The target is a VRR-NUC domain-containing protein from Hyphomicrobiales.

Target sequence: METRIVNDIPEWRYQAAVIARLHALEDDGYPLTCAGDMNRAKRSRRERMEAKVTGLTAGEPDVRVYVTGGVLLSIEVKTPTGSRSKNQKDRHKKLTDLGFIVITAKAATPEELADEVERIVRSYL

Starting minibinder sequence: SIEEYLRRARELVEARDVEGLRRLLREFARKSNEAYDRGDDELGASFTNSPAGIQFFFLVRRYLASQ

In silico complex, binder last:
Amino acid sequence: METRIVNDIPEWRYQAAVIARLHALEDDGYPLTCAGDMNRAKRSRRERMEAKVTGLTAGEPDVRVYVTGGVLLSIEVKTPTGSRSKNQKDRHKKLTDLGFIVITAKAATPEELADEVERIVRSYL
Amino acid sequence: SIEEYLRRARELVEARDVEGLRRLLREFARKSNEAYDRGDDELGASFTNSPAGIQFFFLVRRYLASQ
């Protein structure tokens, strides 16, 4: 029997679990909607240039949750070993200085992260 | 503490002190960022993720949006 090493679950799986959970909440009638992007996706030189000139911004939180009352929750998902990069720290400070809510959420597994994000988001409703 | 911020926010809402609330919101965000900067991620995250921190944002943002 092969023992699986768990500490290398890629970050996109964490983000996907969060997005799926948020879609499920929206489908169930909770007053929210969400969008995500792939700021850390690998891109060719041309694709990087095009993304940059059309506004892809280093450190931007990958998940946005629009909740009732005109509230935006920007969510940065982290793996259990992940930490914020300098670009993320700088961007998050800029957003919070403008008065926006930036949530950093971390959990051991993608499903635990989805559970934690759901708990937080539902508390903002 | 975050609970102290929440009490201060309630007082400013009662007083209808919009500029005081905007200043308090900036201070609240700054304290969270300072915690992250010194490596205290649990404290930093508590500003947005704890019940008191969520209540603070809910109260302050909803009041300011109505102004």
């Amino acid at each position: 029997m092969e023992t699986r090493i768990v500490n290398d679950i890629p970050e996109w799986r964490y983000q996907a679990a969060v997005i799926a959970r948020l879609h499920a909440l929206e489908d169930d009638g909770y007053p929210l909607t969400c969008a995500g992007d792939m700021n850390r996706a690998k891109r060719s030189r041309r694709e990087r240039m095009e993304a940059k000139v059309t506004g892809l911004t280093a450190g931007e939180p990958d998940v946005r949750v629009y909740v009732t009352g005109g509230v935006l929750l920007s969510i940065e998902v982290k793996t259990p070993t992940g930490s914020r990069s300098k670009n993320q720290k700088d961007r998050h400070k800029k957003l919070t200085d403008l008065g926006f809510i930036v949530i950093t959420a971390k959990a051991a597994t993608p499903e635990e992260l989805a559970d934690e994000v759901e708990r937080i988001v539902r508390s903002y409703l | 503490s975050i609970e102290e911020y929440l009490r201060r926010a309630r007082e400013l809402v009662e007083a209808r002190d919009v500029e005081g609330l905007r200043r308090l919101l900036r201070e609240f965000a700054r304290k969270s960022n300072e915690a992250y900067d010194r490596g205290d991620d649990e404290l930093g995250a508590s500003f947005t993720n704890s019940p008191a921190g969520i209540q603070f944002f809910f109260l302050v943002r909803r009041y300011l949006a109505s102004q």

None of these binders has been made or assayed, and every structure and binding effect described is a computed prediction.

## Variant 1

Q: In the starting binder, Thr48 on helix 3 hydrogen-bonds through its backbone to target Tyr124, and Phe57 on helix 4 rests against target Ile101. What does Thr48→Trp/Phe57→Ile do?

A: The pair is predicted to be harmful, so the starting sequence remains the working design. No reliable bound arrangement emerges. Tryptophan may be too bulky here, but the effects of the two substitutions cannot be separated.

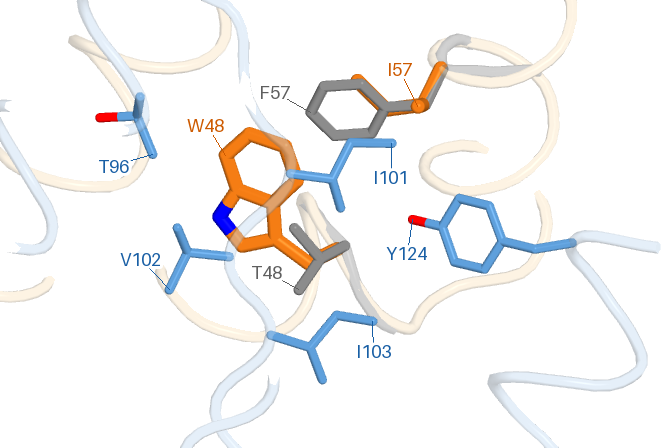
Thr48→Trp/Phe57→Ile is overlaid on the earlier design's pose, with old side chains in gray, new ones in orange, and target residues, including Ile101, Ile103 and Tyr124, in blue. Dashes in these pictures mark polar contacts in a single prediction; only those that persist from model to model count as bonds in the text.

## Variant 2

Q: Binder Thr48 bonds to target Tyr124 through its backbone. What happens when Thr48→Gly removes the side chain?

A: This is expected to reduce affinity, and the binder's placement becomes uncertain. The side chain may contribute to the fit, or flexible glycine may loosen helix 3.

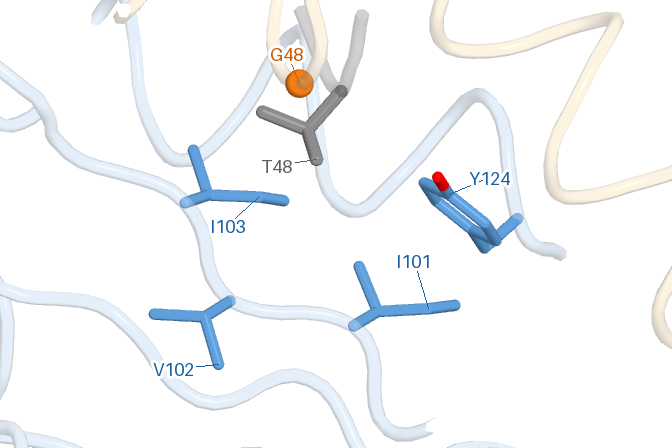
Thr48→Gly is shown near target Ile101, Val102, Ile103 and Tyr124.

## Variant 3

Q: Asn33 on binder helix 2 hydrogen-bonds to target Thr96, while binder Phe57 touches target Ile101. How does Asn33→Glu/Phe57→Tyr fare?

A: It is predicted to be harmless but brings no gain, and is not kept. Glu33 forms a salt bridge with target Arg84, and Tyr57 still meets Ile101. One polar contact plausibly replaces another while the aromatic packing survives.

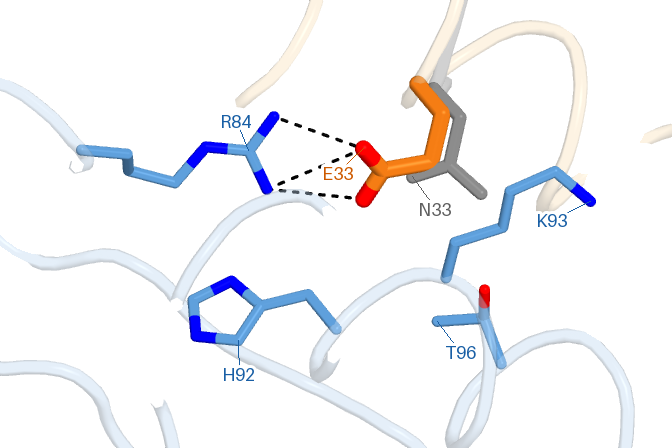
Asn33→Glu is shown with target Arg84, Lys93 and Thr96.

## Variant 4

Q: Thr48→Val swaps a hydroxyl for a methyl on the binder residue whose backbone bonds to target Tyr124. What follows?

A: Affinity is expected to fall, and the complex cannot be modelled with confidence. Valine has nearly the shape of threonine, which suggests that the hydroxyl matters, although no specific contact shows why.

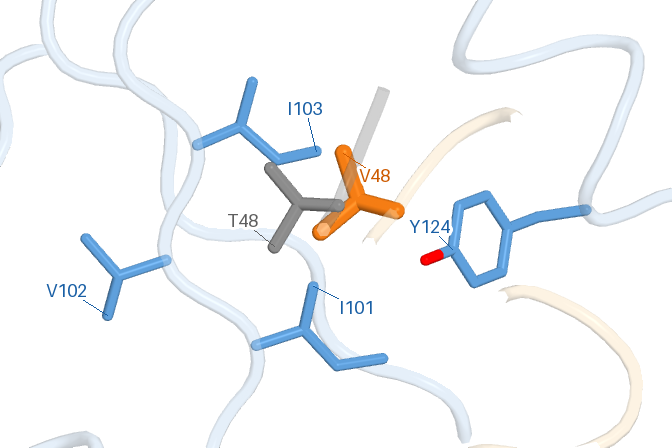
Thr48→Val appears beside target Ile101, Ile103 and Tyr124.

## Variant 5

Q: Phe58 on binder helix 4 only grazes target Tyr124 and Leu125. What is the effect of Phe58→Val?

A: It is expected to enhance affinity greatly, and this variant becomes the working design. Val58 settles against Tyr124. Binder Ile54 gains contact with target Ile120, and binder Arg62 hydrogen-bonds to the backbone of Leu125, though binder Ala29 draws away from target Thr96. The smaller hydrophobic side chain probably lets helix 4 seat more closely than the ring allows.

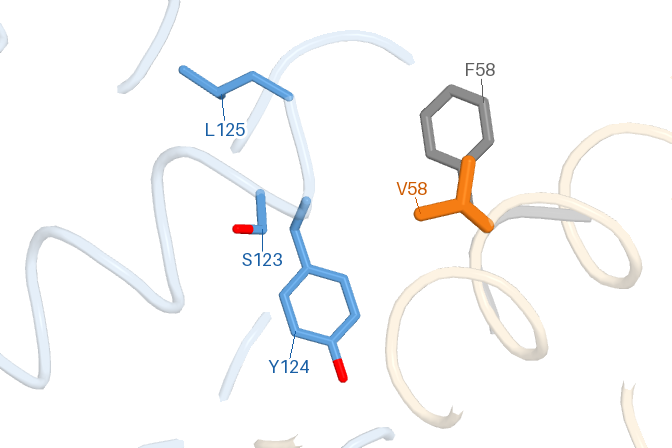
Phe58→Val is shown with target Ser123, Tyr124 and Leu125.

## Variant 6

Q: Binder Thr48 now lies against target Ile103 as well as making its backbone bond to target Tyr124. How does Thr48→Ile compare?

A: It is predicted to be very harmful, and threonine stays. With no dependable pose, the cause is uncertain. Isoleucine might seem a natural partner for Ile103, but it adds bulk and, like valine, lacks the hydroxyl.

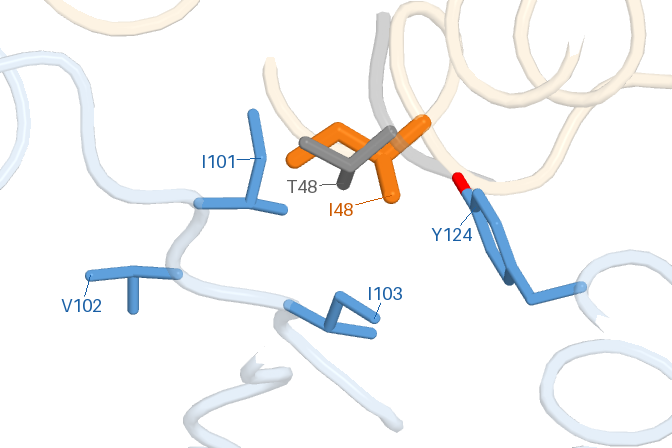
Thr48→Ile is drawn alongside target Val102, Ile103 and Tyr124.

## Variant 7

Q: Tyr36 on binder helix 2 leans on target Arg84, and Ile54 on helix 4 contacts target Ile120, Ser123 and Tyr124. What comes of Tyr36→His/Ile54→Tyr?

A: Together they are expected to reduce affinity sharply, and no trustworthy binding geometry is found. Tyrosine could crowd the target helix, or histidine could offer Arg84 too little surface. Neither can be blamed alone.

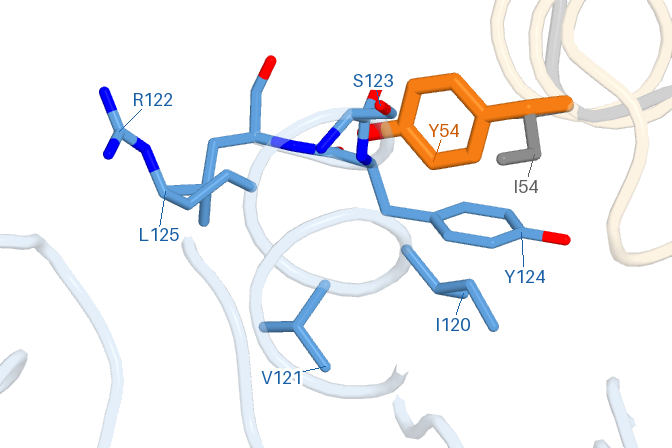
Ile54→Tyr is overlaid on the earlier design's pose near target Ile120, Ser123 and Tyr124.

## Variant 8

Q: What if Thr48→Tyr puts a hydroxyl-bearing ring where the binder meets target Ile103 and Tyr124?

A: The substitution is predicted to be strongly harmful, again leaving the binder without a well-defined placement. Tyrosine holds its hydroxyl far from the backbone. Taken together, the variants at position 48 suggest a need for threonine's combination of compact shape and polarity.

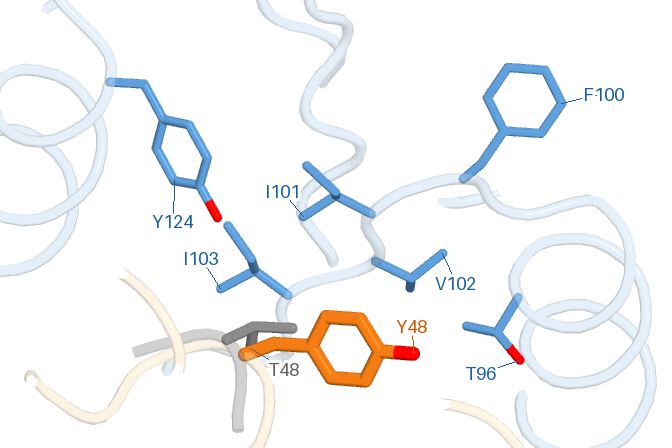
Thr48→Tyr is shown among target Phe100, Ile101, Ile103 and Tyr124.

## Variant 9

Q: Binder Ile54 sits against Ile120, Ser123 and Tyr124 on a target helix. What does Ile54→Met do?

A: Reduced affinity is expected, so isoleucine stays. Met54 touches the same residues, and binder Phe57 even gains contact with Tyr124, so the contacts do not explain the loss. A rigid, branched side chain may simply fit better than a flexible one.

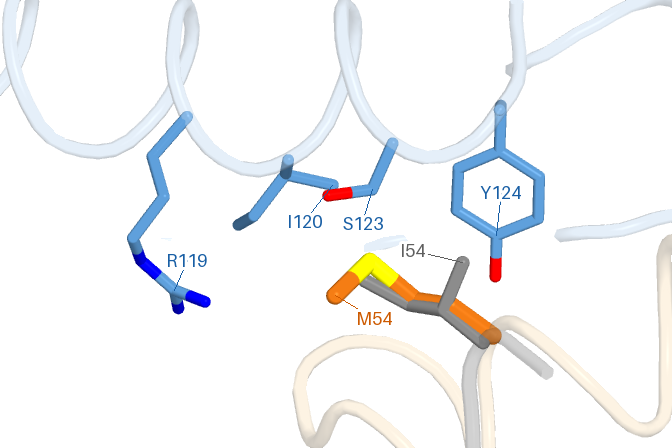
Ile54→Met is shown with target Arg119, Ile120, Ser123 and Tyr124.

## Variant 10

Q: Arg62 on binder helix 4 hydrogen-bonds to the backbone of Leu125, the last residue of the target chain. How does Arg62→Tyr fare?

A: It is predicted to be harmful. Tyr62 contacts target Val71 and bonds to the backbone of target Tyr124, but these apparently do not compensate. Arginine's reach and positive charge may better suit the end of the chain.

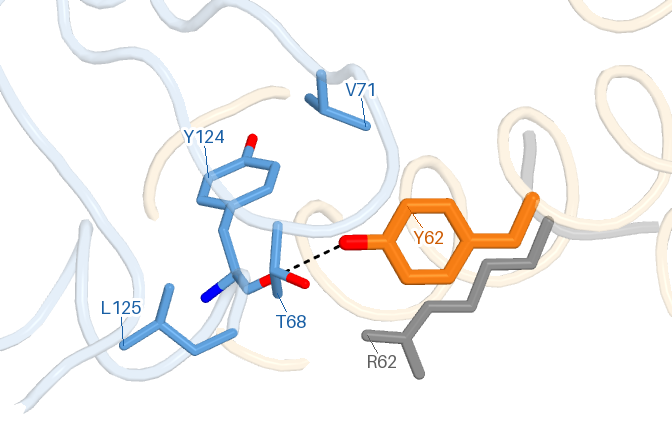
Arg62→Tyr appears near target Val71, Tyr124 and Leu125.

## Variant 11

Q: Binder Asn33 hydrogen-bonds to target Thr96. What is the result of Asn33→Tyr?

A: Predicted affinity is essentially unchanged, and the working design keeps asparagine. Tyr33 lies along target Lys93 and Asp97 and hydrogen-bonds to the latter. These contacts seem to be an even trade for the bond to Thr96.

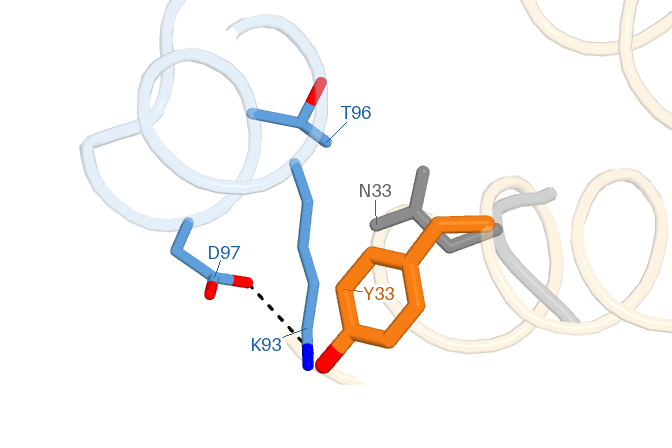
Asn33→Tyr is shown beside target Lys93, Thr96 and Asp97.

## Variant 12

Q: The ring of binder Phe57 rests on target Ile101. What happens with Phe57→Val?

A: The change is predicted to be neutral and is not carried forward. Val57 keeps the Ile101 contact and also reaches target Tyr124, which suggests that this hydrophobic patch does not require an aromatic partner.

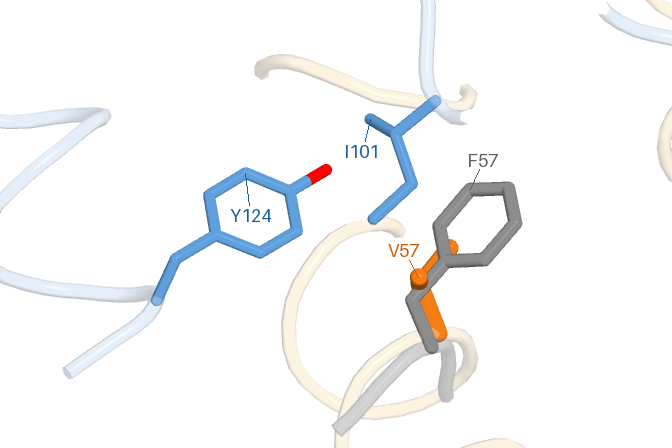
Phe57→Val is shown with target Ile101 and Tyr124.

## Variant 13

Q: Ala45 on binder helix 3 scarcely reaches target Thr104, and binder Phe57 contacts target Ile101. What does Ala45→Met/Phe57→Leu do?

A: The pair is predicted to be helpful, and both enter the working design. Met45 stretches across target Thr104, Ala105 and Lys106, while Leu57 stays on Ile101. Binder Arg62 gains a bond to the backbone of target Tyr124. Meanwhile binder Thr48 loses its bond to Tyr124, and binder Ile54 parts from target Ser123 and Tyr124. Methionine's added packing is a plausible source of the gain, but neither substitution is tried alone.

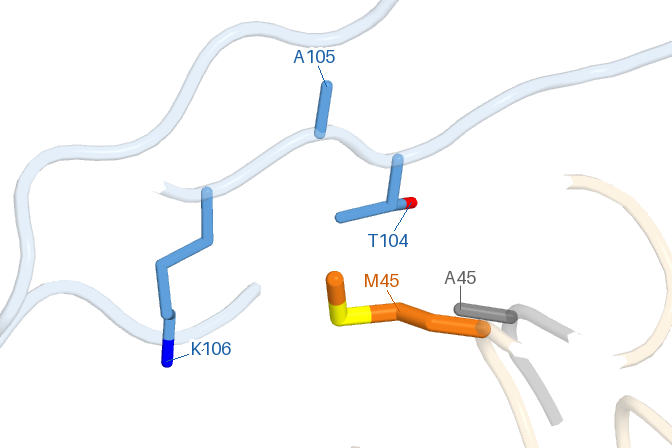
Ala45→Met is drawn with target Thr104, Ala105 and Lys106.

## Variant 14

Q: Binder Asn33 bonds to target Thr96, and binder Arg62 to the backbone of target Tyr124 and Leu125. How does Asn33→Gln/Arg62→Ile compare?

A: It is expected to reduce affinity. Gln33 touches target Lys93 instead of bonding to Thr96, and Ile62 makes no lasting contact. Binder Leu57 leaves target Ile101, although binder Arg61 gains a bond to the backbone of target Gly99. Losing Arg62 is a likely cost, in line with Arg62→Tyr, but Gln33 may contribute.

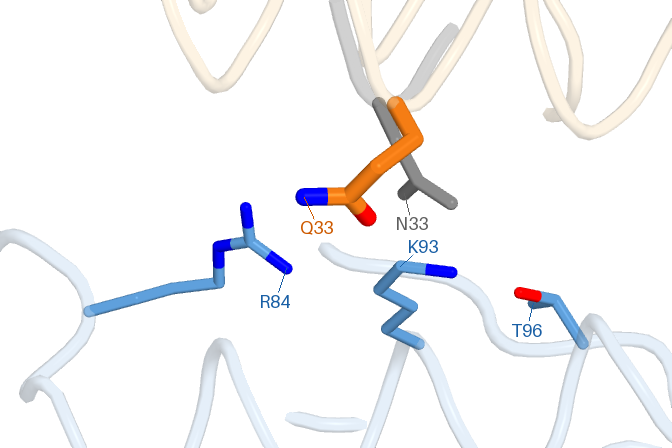
Asn33→Gln is shown near target Arg84, Lys93 and Thr96.

## Variant 15

Q: Binder Leu57 lies against target Ile101. What is the effect of Leu57→Val?

A: It is predicted to be harmless, with no advantage, so leucine stays. Val57 touches both Ile101 and target Tyr124. Binder Thr48 recovers its backbone bond to Tyr124, and binder Ile54 again meets target Ser123 and Tyr124, while binder Arg62 loses its bond to Tyr124. The two arrangements appear roughly equivalent.

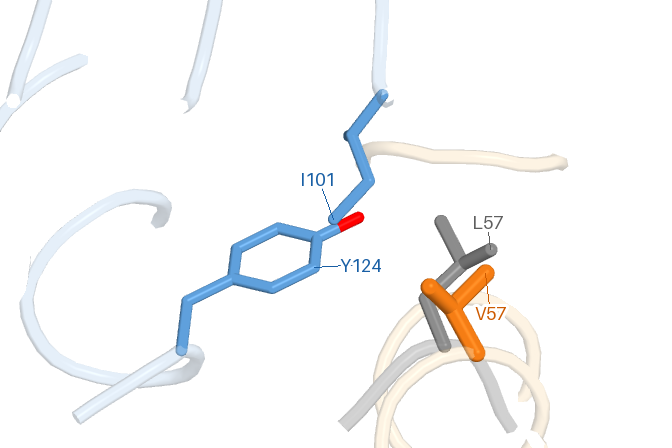
Leu57→Val appears beside target Ile101 and Tyr124.

## Variant 16

Q: Asn49 on binder helix 3 hydrogen-bonds to the backbone of target Thr104, touches target Ile120, and bonds through its own backbone to target Arg119. What follows from Asn49→Ile?

A: A large loss of affinity is expected. Ile49 retains the Arg119 and Ile120 contacts, but its side chain cannot hydrogen-bond to Thr104. That bond is probably an anchor, and isoleucine may leave a polar group on the target strand without a partner.

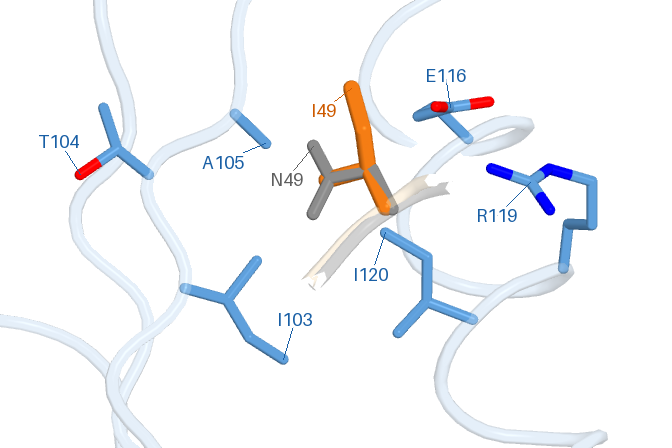
Asn49→Ile is shown among target Thr104, Glu116, Arg119 and Ile120.

## Variant 17

Q: In the working design, Arg61 on helix 4 rests against target Ile101. What does Arg61→Lys do?

A: This substitution is expected to enhance affinity and is kept. Lys61 maintains the Ile101 contact and hydrogen-bonds to the backbone of target Gly99, as arginine does in the starting design. The shorter side chain may reach that loop more comfortably in the binder's present position.

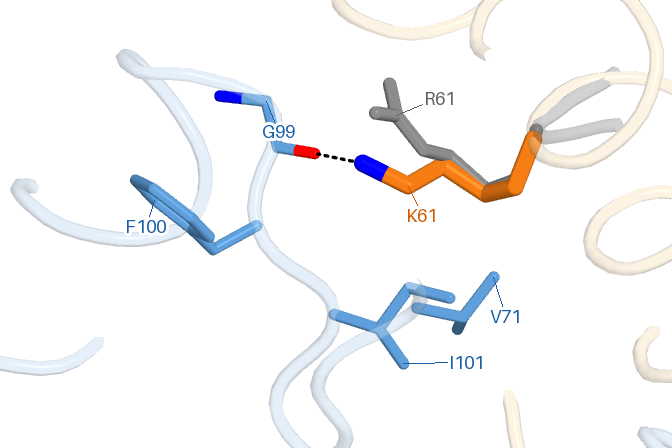
Arg61→Lys is shown with target Gly99, Phe100 and Ile101.

## Variant 18

Q: Ala29 on binder helix 2 just brushes target Thr96, and binder Leu57 contacts target Ile101. How does Ala29→His/Leu57→Thr fare?

A: The combination is predicted to be harmful and is dropped. His29 bonds to the backbone of Thr96 and lies against it and target Gly99. Thr57 touches Ile101 and target Tyr124, while binder Arg62 loses its bond to the Tyr124 backbone. That loss, or a polar threonine on a hydrophobic patch, may outweigh the new contacts, though histidine could also be responsible.

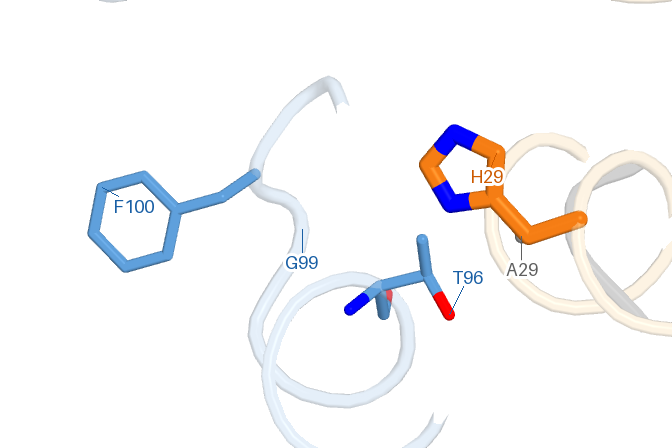
Ala29→His is drawn near target Thr96, Gly99 and Phe100.

## The final design

The best design is variant 17, which carries Ala45→Met/Phe57→Leu/Phe58→Val/Arg61→Lys. It is predicted to bind far better than the starting design, and its interface is modelled with confidence.

Final sequence: SIEEYLRRARELVEARDVEGLRRLLREFARKSNEAYDRGDDELGMSFTNSPAGIQFLVLVKRYLASQ

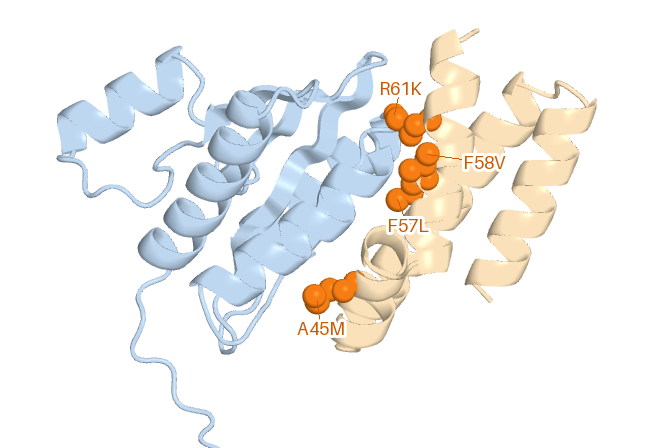
The final complex shows the target in pale blue and the binder in pale orange, with side chains that differ from the start as orange spheres.

## What this target wants

On binder helix 3, the predictions favor two compact polar residues: Thr48 against target Ile103, and Asn49 bonded to the backbone of target Thr104. Methionine at binder position 45 extends the packing over target Thr104 and Ala105, though its benefit is seen only together with Leu57.

On helix 4, they favor modestly sized aliphatic side chains, with Ile54 on target Ile120, Leu57 on target Ile101 and, especially, Val58 on target Tyr124. Beside these, positively charged hydrogen-bond donors suit the target backbone, with binder Lys61 reaching Gly99 and binder Arg62 reaching Tyr124.

Binder position 57 is fairly tolerant, accepting valine in place of phenylalanine or leucine. On helix 2, Asn33 bonds to target Thr96 but can give way to side chains that find another polar partner. Binder Tyr36 rests on target Arg84, although its separate contribution is unknown.

The predictions argue against replacing binder Thr48, removing the amide at 49, or placing methionine at 54, phenylalanine at 58 or tyrosine at 62. Extra contacts alone do not guarantee higher predicted affinity, and the fit of each side chain and its hydrogen bonds to the target backbone appear to matter more.